Mutating an antibody against ribosomal protein bL17

The surface covered by the binder was a patch of helices and adjoining loops on large ribosomal subunit protein bL17 from Aliarcobacter butzleri. It offered charged side chains, exposed backbone and a few nonpolar spots. Every structure and binding effect described here was presumably a reasonable computed guess, and none was measured.

The target sequence: MRHKHGYRKLSRTSSHRKALLKNLAIAIIEREKIETTVPKAKELKRYIERLVTVARNADFNTHRQVFAALQSKEATKKLINEIAPKYEGRNGGYTSIVKTRIRKGDATPMAFISFI

The starting antibody Fv: VH: DVQLQESGPSLVKPSQTLSLTCSVTGDSMSNFNWSWIRKFPGNRLEYMGYVNINGNAFYNPSLKSRISITRDTSKNQYYLDLNSVTTEDTATYYCANRYLTYWGQGTLVTVSA VL: DIVLTQSPATLSVTPGNSVSLSCRASQSVGRLLHWYQQKSHESPRLLIKYASQLASGIPSRFRGRGRGTRFRLSINSVETEDFGMYFCQQFSSLGTTFGGGTKLEIK

Co-folded model of the target and the binder:
């Protein structure tokens, strides 16, 4: 536990952010529309749209690349087989962010992010 | 709107190479994966293979030693070459996108001596 | 390869009646199955995607259902424009294959 205050804190912060982003990506793949904070929605938009661009290209490596990012068999299958095919011929702009509300406790702006 | 049109010879002799072109109009062919499909006499359909967004091709294993699918994005075209044809290769050949939502009108190719 | 078996091979029906077409897969394909219509001298037309989703511009009298290895296409109140060939198609990780087709013809 001594490592968590210096170098480990930076590593844990990066790992926590990566894990959070991965979980949000799995959620939007499963539900196709989710609500989160505006900053997280913007980060997720960049992340998930890169994955859709990878998944649109029908290559033997595509499954391995997407699975390495998501570490979820079911989310990987859905992104490759169901979500990405909708965007054939399109380069970017696969998601939209719509602001919804201010979260009561901390006044954090919230948004829906969804596949278009 | 994407539109597809097959072109090439309607008659090919056995042992020769069948070569077809698909011309894509109405949009750029970039960012699509492109397929070839054929329909035999008797209405059997066979998926032949595709070329992906990066230009890599993937083939039906039954055709792997004889088939080549390539593209030229500057001409907005992609191509089928099927080597060493026999009369069993007589079919209507279709171009389409990978997910088979856009189809060409088809071109009949007869393999006959 | 995954073999798709369609039955019946030919189905004769009077317009106004309803029909159901079968597609059976040799292995599970989940919901990764499409249905196509092909009329004489035309290219195939997508009717149903992902086993049950109606494709754009397709009348609601067409309905798909099924999962895994057994799939059906239903046509309620067949119209004269519906006669022709019907194909199922799977696109699992094992490759893409088509069924042998069902010819829908006027009785």
């Amino acid at each position: 536990m001594r490592h968590k205050h210096g170098y480990r804190k930076l590593s844990r912060t990066s790992s926590h952010r990566k894990a959070l982003l991965k979980n949000l990506a799995i959620a939007i793949i499963e539900r196709e529309k989710i609500e989160t904070t505006v900053p997280k929605a913007k980060e997720l938009k960049r992340y998930i749209e890169r994955l859709v661009t990878v998944a649109r290209n029908a290559d033997f490596n595509t499954h391995r690349q997407v699975f390495a990012a998501l570490q979820s068999k079911e989310a990987t299958k859905k992104l490759i087989n169901e979500i990405a095919p909708k965007y054939e011929g399109r380069n970017g702009g696969y998601t939209s962010i719509v602001k919804t509300r201010i979260r009561k406790g901390d006044a954090t702006p919230m948004a829906f992010i969804s596949f278009i | 709107d994407v539109q597809l049109q097959e072109s090439g010879p309607s008659l090919v002799k056995p042992s020769q190479t069948l070569s077809l072109t698909c011309s894509v109009t109405g949009d750029s062919m970039s960012n699509f994966n492109w397929s070839w499909i054929r329909k035999f006499p008797g209405n059997r359909l066979e998926y032949m293979g595709y070329v992906n967004i990066n230009g890599n091709a993937f083939y039906n294993p039954s055709l792997k030693s004889r088939i080549s699918i390539t593209r030229d994005t500057s001409k907005n075209q992609y191509y089928l070459d099927l080597n060493s044809v026999t009369t069993e290769d007589t079919a209507t050949y279709y171009c389409a996108n990978r997910y088979l939502t856009y189809w060409g009108q088809g071109t009949l190719v007869t393999v006959s001596a | 390869d995954i073999v798709l078996t369609q039955s019946p091979a030919t189905l004769s029906v009077t317009p106004g009646n309803s029909v159901s077409l079968s597609c059976r897969a040799s292995q599970s394909v989940g919901r990764l199955l499409h249905w196509y219509q092909q009329k004489s001298h035309e290219s195939p037309r997508l009717l149903i995607k992902y086993a049950s989703q109606l494709a754009s511009g397709i009348p609601s009298r067409f309905r798909g259902r099924g999962r895994g290895t057994r799939f059906r296409l239903s046509i309620n109140s067949v119209e004269t424009e519906d006669f022709g060939m019907y194909f199922c198609q799977q696109f699992s990780s094992l490759g893409t294959t088509f069924g042998g087709g069902t010819k829908l013809e006027i009785k």

Binder residues carry H: for the heavy chain or L: for the light chain, numbered sequentially along each rather than by an antibody scheme. Residues without a prefix belong to the target. Each step mutated the template, meaning the best design so far, and was compared with it.

Following H:Asn33Tyr + H:Tyr99Phe, the target was predicted to be bound far worse than by the template, with no reliable pose. In CDR-H1, H:Asn33 had hydrogen-bonded to Glu88 and the backbone of Arg56 and Ala58, while H:Tyr99 in CDR-H3 had rested against Pro85 and Glu88. A ring replacing the small amide plausibly caused crowding, though either mutation could have been responsible.

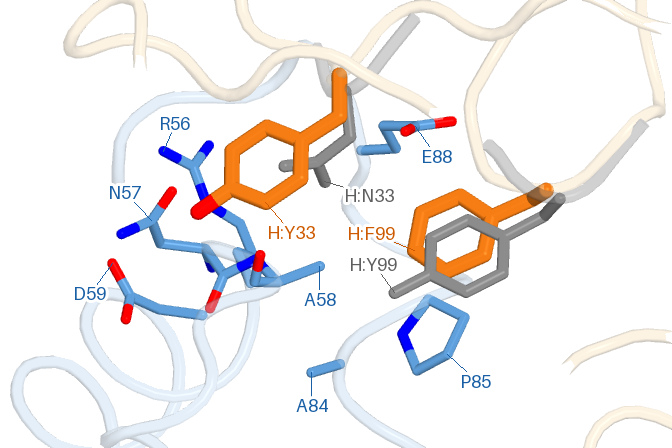
H:Asn33Tyr + H:Tyr99Phe laid onto the template's pose near Arg56, Ala58, Pro85 and Glu88, with old side chains gray, new ones orange and target residues blue. Only one of the repeated predictions is pictured each time, with dashes for its possible hydrogen bonds; the text counts only contacts that most of the models share.

It seemed that H:Tyr50Lys + H:Asn54Thr, both in CDR-H2, was very unfavorable to predicted binding, and the complex became uncertain. H:Tyr50 had lain against Ala58 and bonded to its backbone, and H:Asn54 had used its own backbone to bond to Asn57. A charge beside the nonpolar alanine may have been costly.

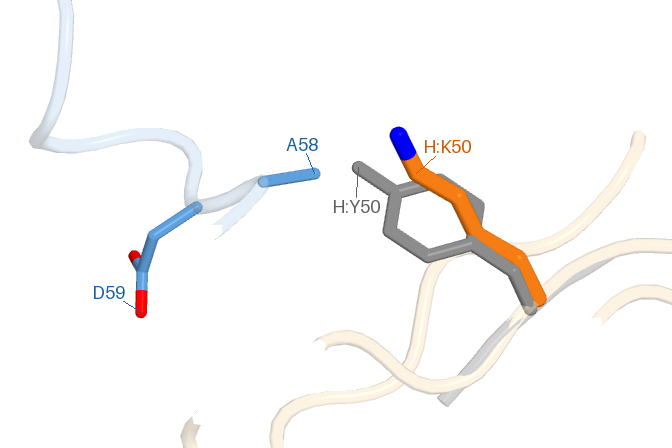
H:Tyr50Lys laid onto the template's pose near Ala58 and Asp59.

The H:Ser30Tyr + H:Phe58Lys variant was expected to associate far less readily than the template, and no dependable placement emerged. H:Ser30 had made no steady contact, but H:Phe58 in CDR-H2 had covered Asp59 and Phe60. Lysine presumably suited Phe60 poorly, despite the neighboring acid.

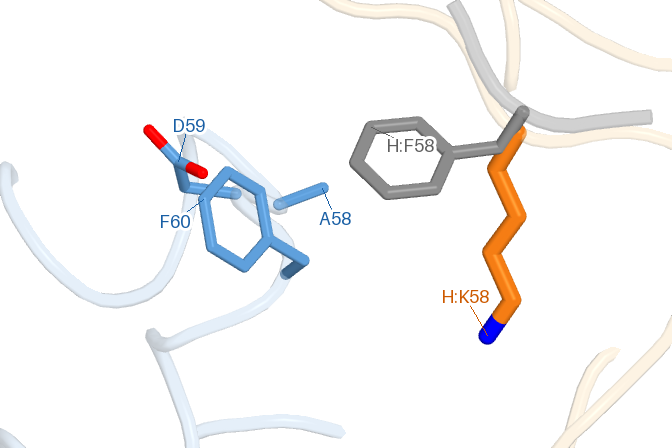
H:Phe58Lys beside Ala58, Asp59 and Phe60.

Following H:Asn31Gln + H:Asn52His, modelled binding was far worse and the pose unresolved. H:Asn31 in CDR-H1 had hydrogen-bonded to Arg56 and Gly89, and H:Asn52 in CDR-H2 to Asn57, Asp59 and the Ala58 backbone. Both replacements were polar but larger, so they may have misplaced their bonding groups.

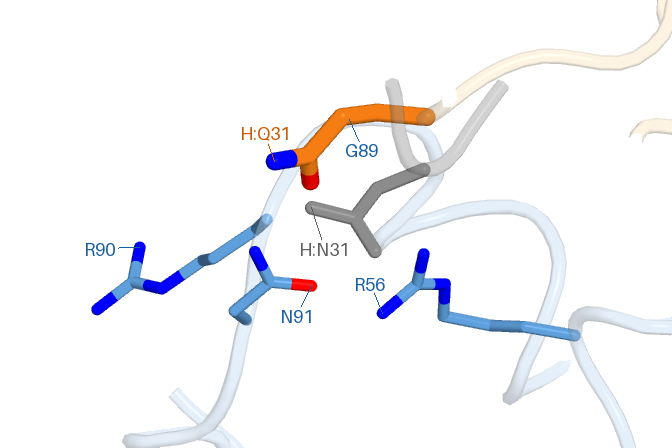
H:Asn31Gln beside Arg56 and Gly89.

H:Asn31Ser + H:Asn52Leu appeared highly unfavorable in the prediction, again leaving no trustworthy pose. Serine shortened the reach toward Arg56, and leucine, though similar to asparagine in shape, had no side-chain group for bonding to Asn57 or Asp59.

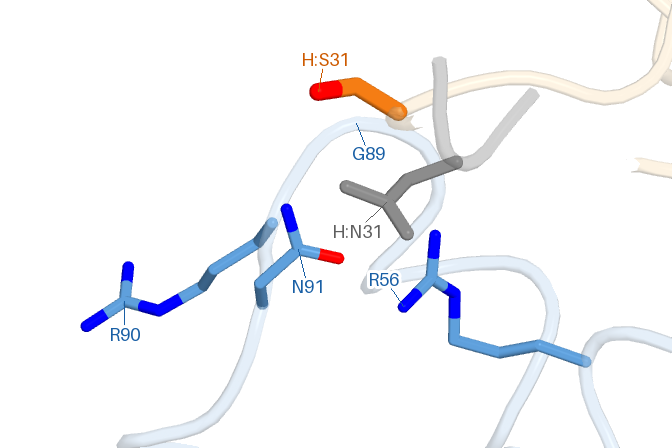
H:Asn31Ser beside Arg56 and Gly89.

The H:Asn31Tyr variant was computed to associate far less readily and could not be placed with confidence. This mutation alone sufficed. Since glutamine and serine had also fared badly, albeit in pairs, the space between Arg56 and Gly89 probably called for asparagine's particular length and amide.

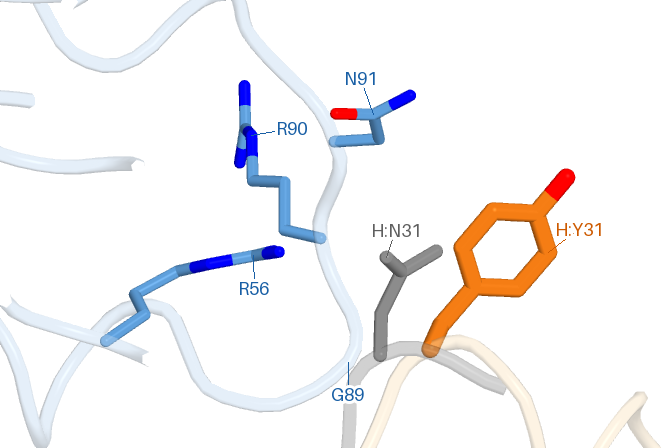
H:Asn31Tyr laid onto the template's pose near Arg56 and Gly89.

Following H:Phe32Gln + H:Asn33Arg, predicted binding fell steeply, without a settled pose. The ring of H:Phe32 in CDR-H1 had lain over Glu88 and Gly89. Arginine might have paired with Glu88, but was perhaps too long for the asparagine's place against the target backbone.

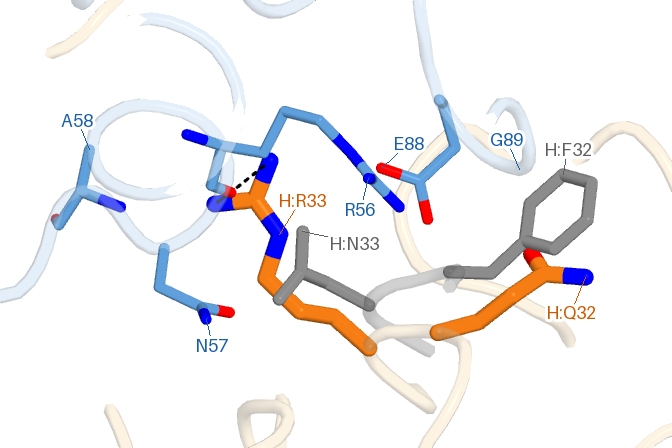
H:Phe32Gln + H:Asn33Arg near Arg56, Ala58, Glu88 and Gly89.

H:Phe32Gly + H:Asn56Arg seemed very detrimental to modelled binding, and the docking was unreliable. Glycine removed the ring covering Glu88 and Gly89, while arginine replaced a CDR-H2 amide that had hydrogen-bonded to Asp59. Offering an opposite charge did not rescue the pair.

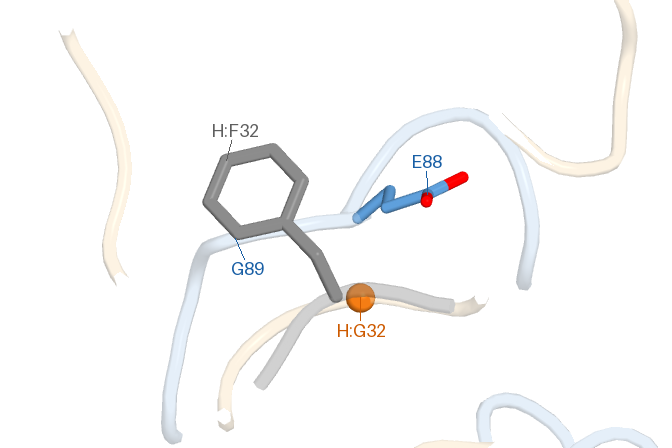
H:Phe32Gly beside Glu88 and Gly89.

The H:Asn52Arg + H:Ile53Tyr variant was predicted to associate far less readily, with no convincing pose. H:Ile53 had fitted against Arg56 and Asn57, next to the hydrogen bonds of H:Asn52. Two bulky residues likely kept CDR-H2 from approaching this target loop.

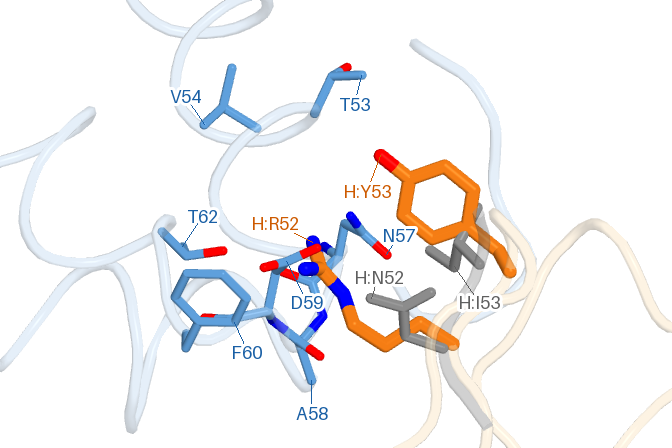
H:Asn52Arg + H:Ile53Tyr laid onto the template's pose near Asn57, Ala58 and Asp59.

Following H:Phe32His + H:Phe58Gly, the target was expected to be bound about as well as by the template, which was retained. Histidine still covered Glu88 and Gly89, suggesting that a flat ring was what mattered there. Glycine only grazed Phe60, and H:Asn33 lost its bonds to Glu88, while small packing gains around Ala58 and Glu88 may have compensated.

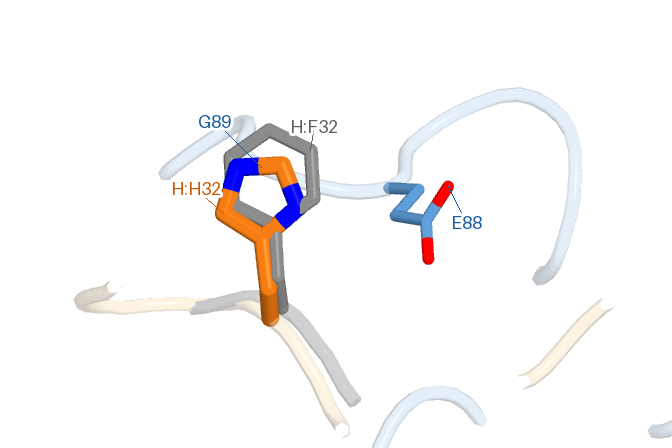
H:Phe32His beside Glu88 and Gly89.

L:Ser92Asp, in CDR-L3, appeared favorable to predicted binding and became the template. The serine had made no steady contact, and the aspartate merely brushed Asn81. An acid might have suited the nearby helix, which carried Lys77, but the contacts at this step did not explain the gain.

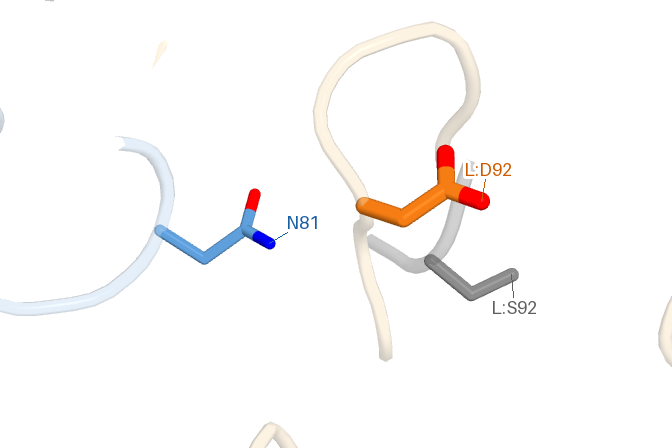
L:Ser92Asp beside Asn81.

The H:Phe32Leu + H:Ile53Val variant was computed to associate far less readily. Leucine still touched Glu88 and Gly89, though without a flat face. The shorter valine kept its contact with Asn57 but lost the backbone bond to it and the packing on Arg56, and H:Asn33 let go of Ala58 and Glu88. Both heavy-chain loops seemed to fit less closely.

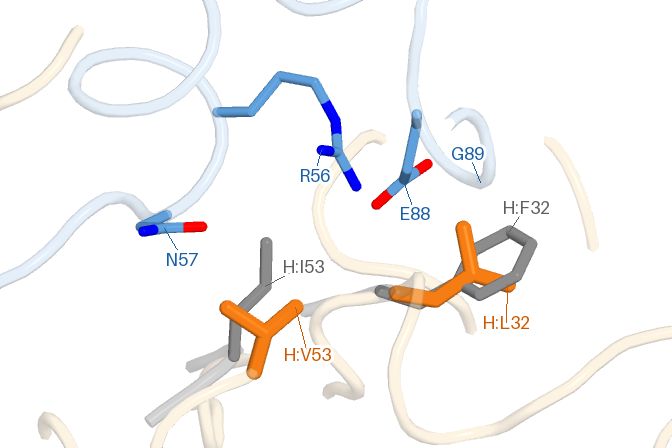
H:Phe32Leu + H:Ile53Val near Arg56, Asn57, Glu88 and Gly89.

Following H:Tyr50Thr + L:Phe91Leu, modelled binding improved, and both mutations were carried forward. Threonine hardly reached Ala58, and leucine in CDR-L3 gave up the phenylalanine's contact with Asn81. H:Asn33 and H:Asn52 now pressed against Ala58, and H:Asn97 against Glu88, although their hydrogen bonding thinned, with H:Asn33 releasing Glu88 and H:Asn52 releasing Asp59. Smaller side chains may have let the surfaces settle closer.

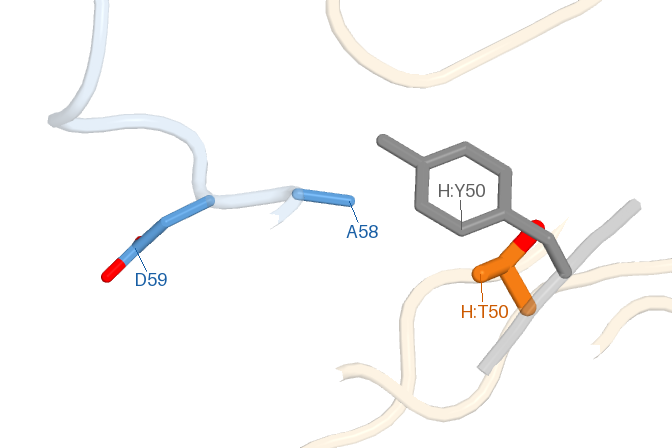
H:Tyr50Thr beside Ala58 and Asp59.

It seemed that H:Asn33Asp + H:Tyr102Arg was strongly unfavorable to predicted binding. Aspartate kept its contacts with Ala58 but lost the bond to the Arg56 backbone, probably because a carboxylate cannot donate a hydrogen bond. Arginine, replacing a CDR-H3 tyrosine with no steady contact, formed a salt bridge with Glu88, yet this was not enough.

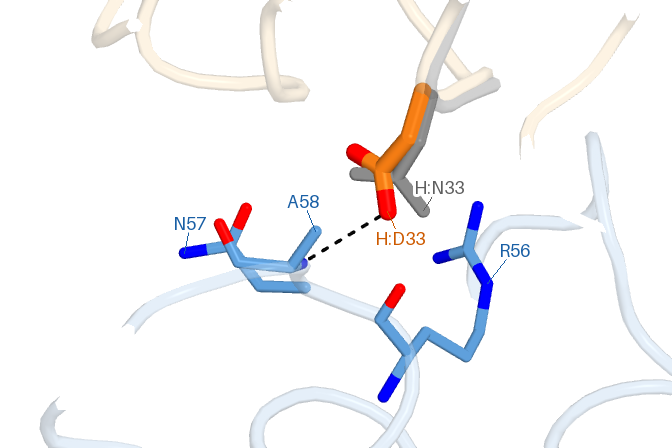
H:Asn33Asp beside Arg56, Asn57 and Ala58.

The H:Phe32Leu + H:Phe58Asp variant was expected to associate far less readily. Leucine no longer covered Gly89, and H:Asn31 lost its backbone bond to that residue. Aspartate touched Phe60 but not Asp59, which may have repelled it. A new salt bridge from L:Asp92 to Lys77 did not offset these losses.

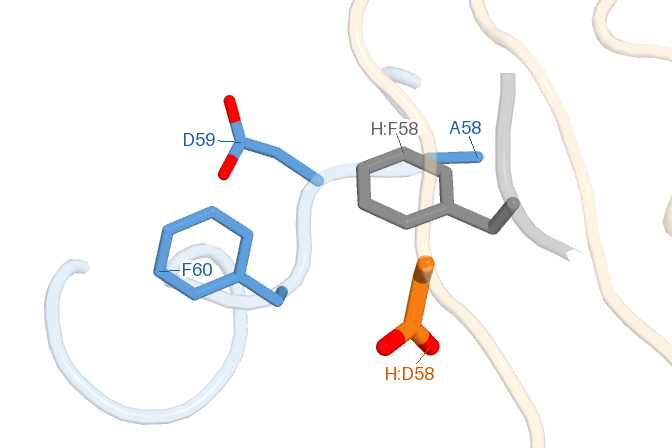
H:Phe58Asp beside Ala58, Asp59 and Phe60.

Following H:Phe58Met + L:Leu91His, the target was predicted to be bound better, and this variant became the template. Flexible, nonpolar methionine kept Asp59 and Phe60 covered and also reached Ala58. Histidine hydrogen-bonded to the Asn81 backbone, where leucine had made no steady contact, and H:Asn52 regained Asp59. Either mutation could have supplied the gain.

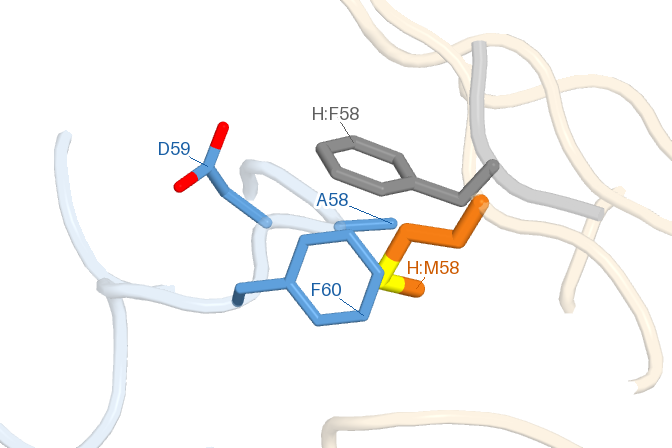
H:Phe58Met beside Ala58, Asp59 and Phe60.

H:Arg98Phe + L:Leu32Val appeared favorable to computed binding, and both were kept. Phenylalanine in CDR-H3 lay against Ala58 as arginine had, perhaps a better match for a methyl group, and valine in CDR-L1 still touched Asn81. H:Asn54 engaged Asn57 and L:His91 packed against Asn81, while H:Ile53 lost its packing on Asn57 and L:Leu94 left Phe60.

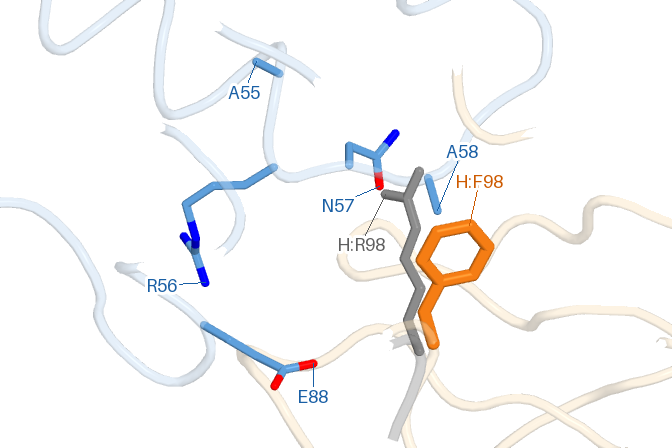
H:Arg98Phe near Arg56, Ala58 and Glu88.

The H:Asn54Leu + H:Phe98Asn variant was predicted to associate less readily, so the template stayed. Leucine preserved the contacts with Asn57, but asparagine only skimmed Ala58 and Glu88. L:Asp92 lost Lys77 and Asn81, and L:Ser93 also released Asn81, suggesting that heavy-chain mutations had shifted the light chain's seating.

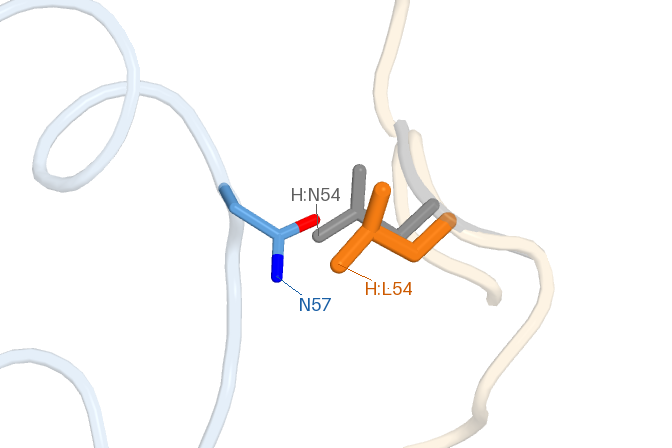
H:Asn54Leu beside Asn57.

The best design overall combined H:Tyr50Thr + H:Phe58Met + H:Arg98Phe + L:Leu32Val + L:Phe91His + L:Ser92Asp. It had a confidently modelled interface and was predicted to bind far better than the start.

Its sequence: VH: DVQLQESGPSLVKPSQTLSLTCSVTGDSMSNFNWSWIRKFPGNRLEYMGTVNINGNAMYNPSLKSRISITRDTSKNQYYLDLNSVTTEDTATYYCANFYLTYWGQGTLVTVSA VL: DIVLTQSPATLSVTPGNSVSLSCRASQSVGRVLHWYQQKSHESPRLLIKYASQLASGIPSRFRGRGRGTRFRLSINSVETEDFGMYFCQQHDSLGTTFGGGTKLEIK

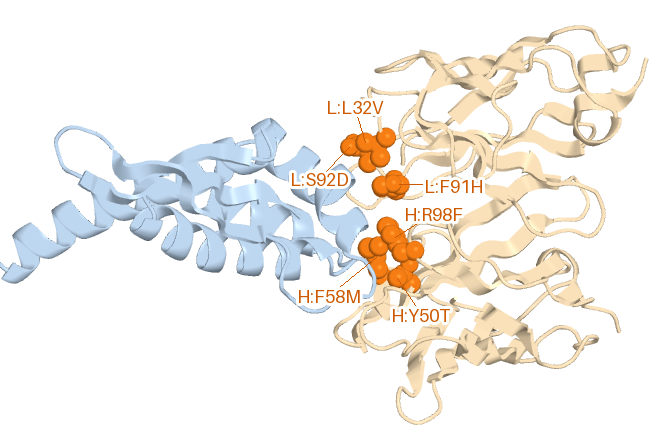
The whole final complex, with the target pale blue, the binder pale orange and side chains differing from the start as orange spheres.

Taken together, the predictions favored compact amides at H:31, H:33 and H:52, bonding to the target from Arg56 to Asp59 and at Gly89. They favored a flat ring at H:32 over Glu88 and Gly89, with H:Asn97 and H:Tyr99 retained against Glu88 and H:Ile53 against Arg56. Around Ala58 and Phe60, the preferred combination was a small H:50 with nonpolar residues at H:58 and H:98. On the light chain, it was an acid at L:92, meeting Lys77 and Asn81, and histidine at L:91, while L:Arg31 paired with Glu82.

The predictions argued against replacing those three asparagines, removing the ring at H:32, or putting a charge at H:50 or H:58. Only H:Asn31Tyr and L:Ser92Asp were tested alone, so the other preferences remained inferences from paired mutations.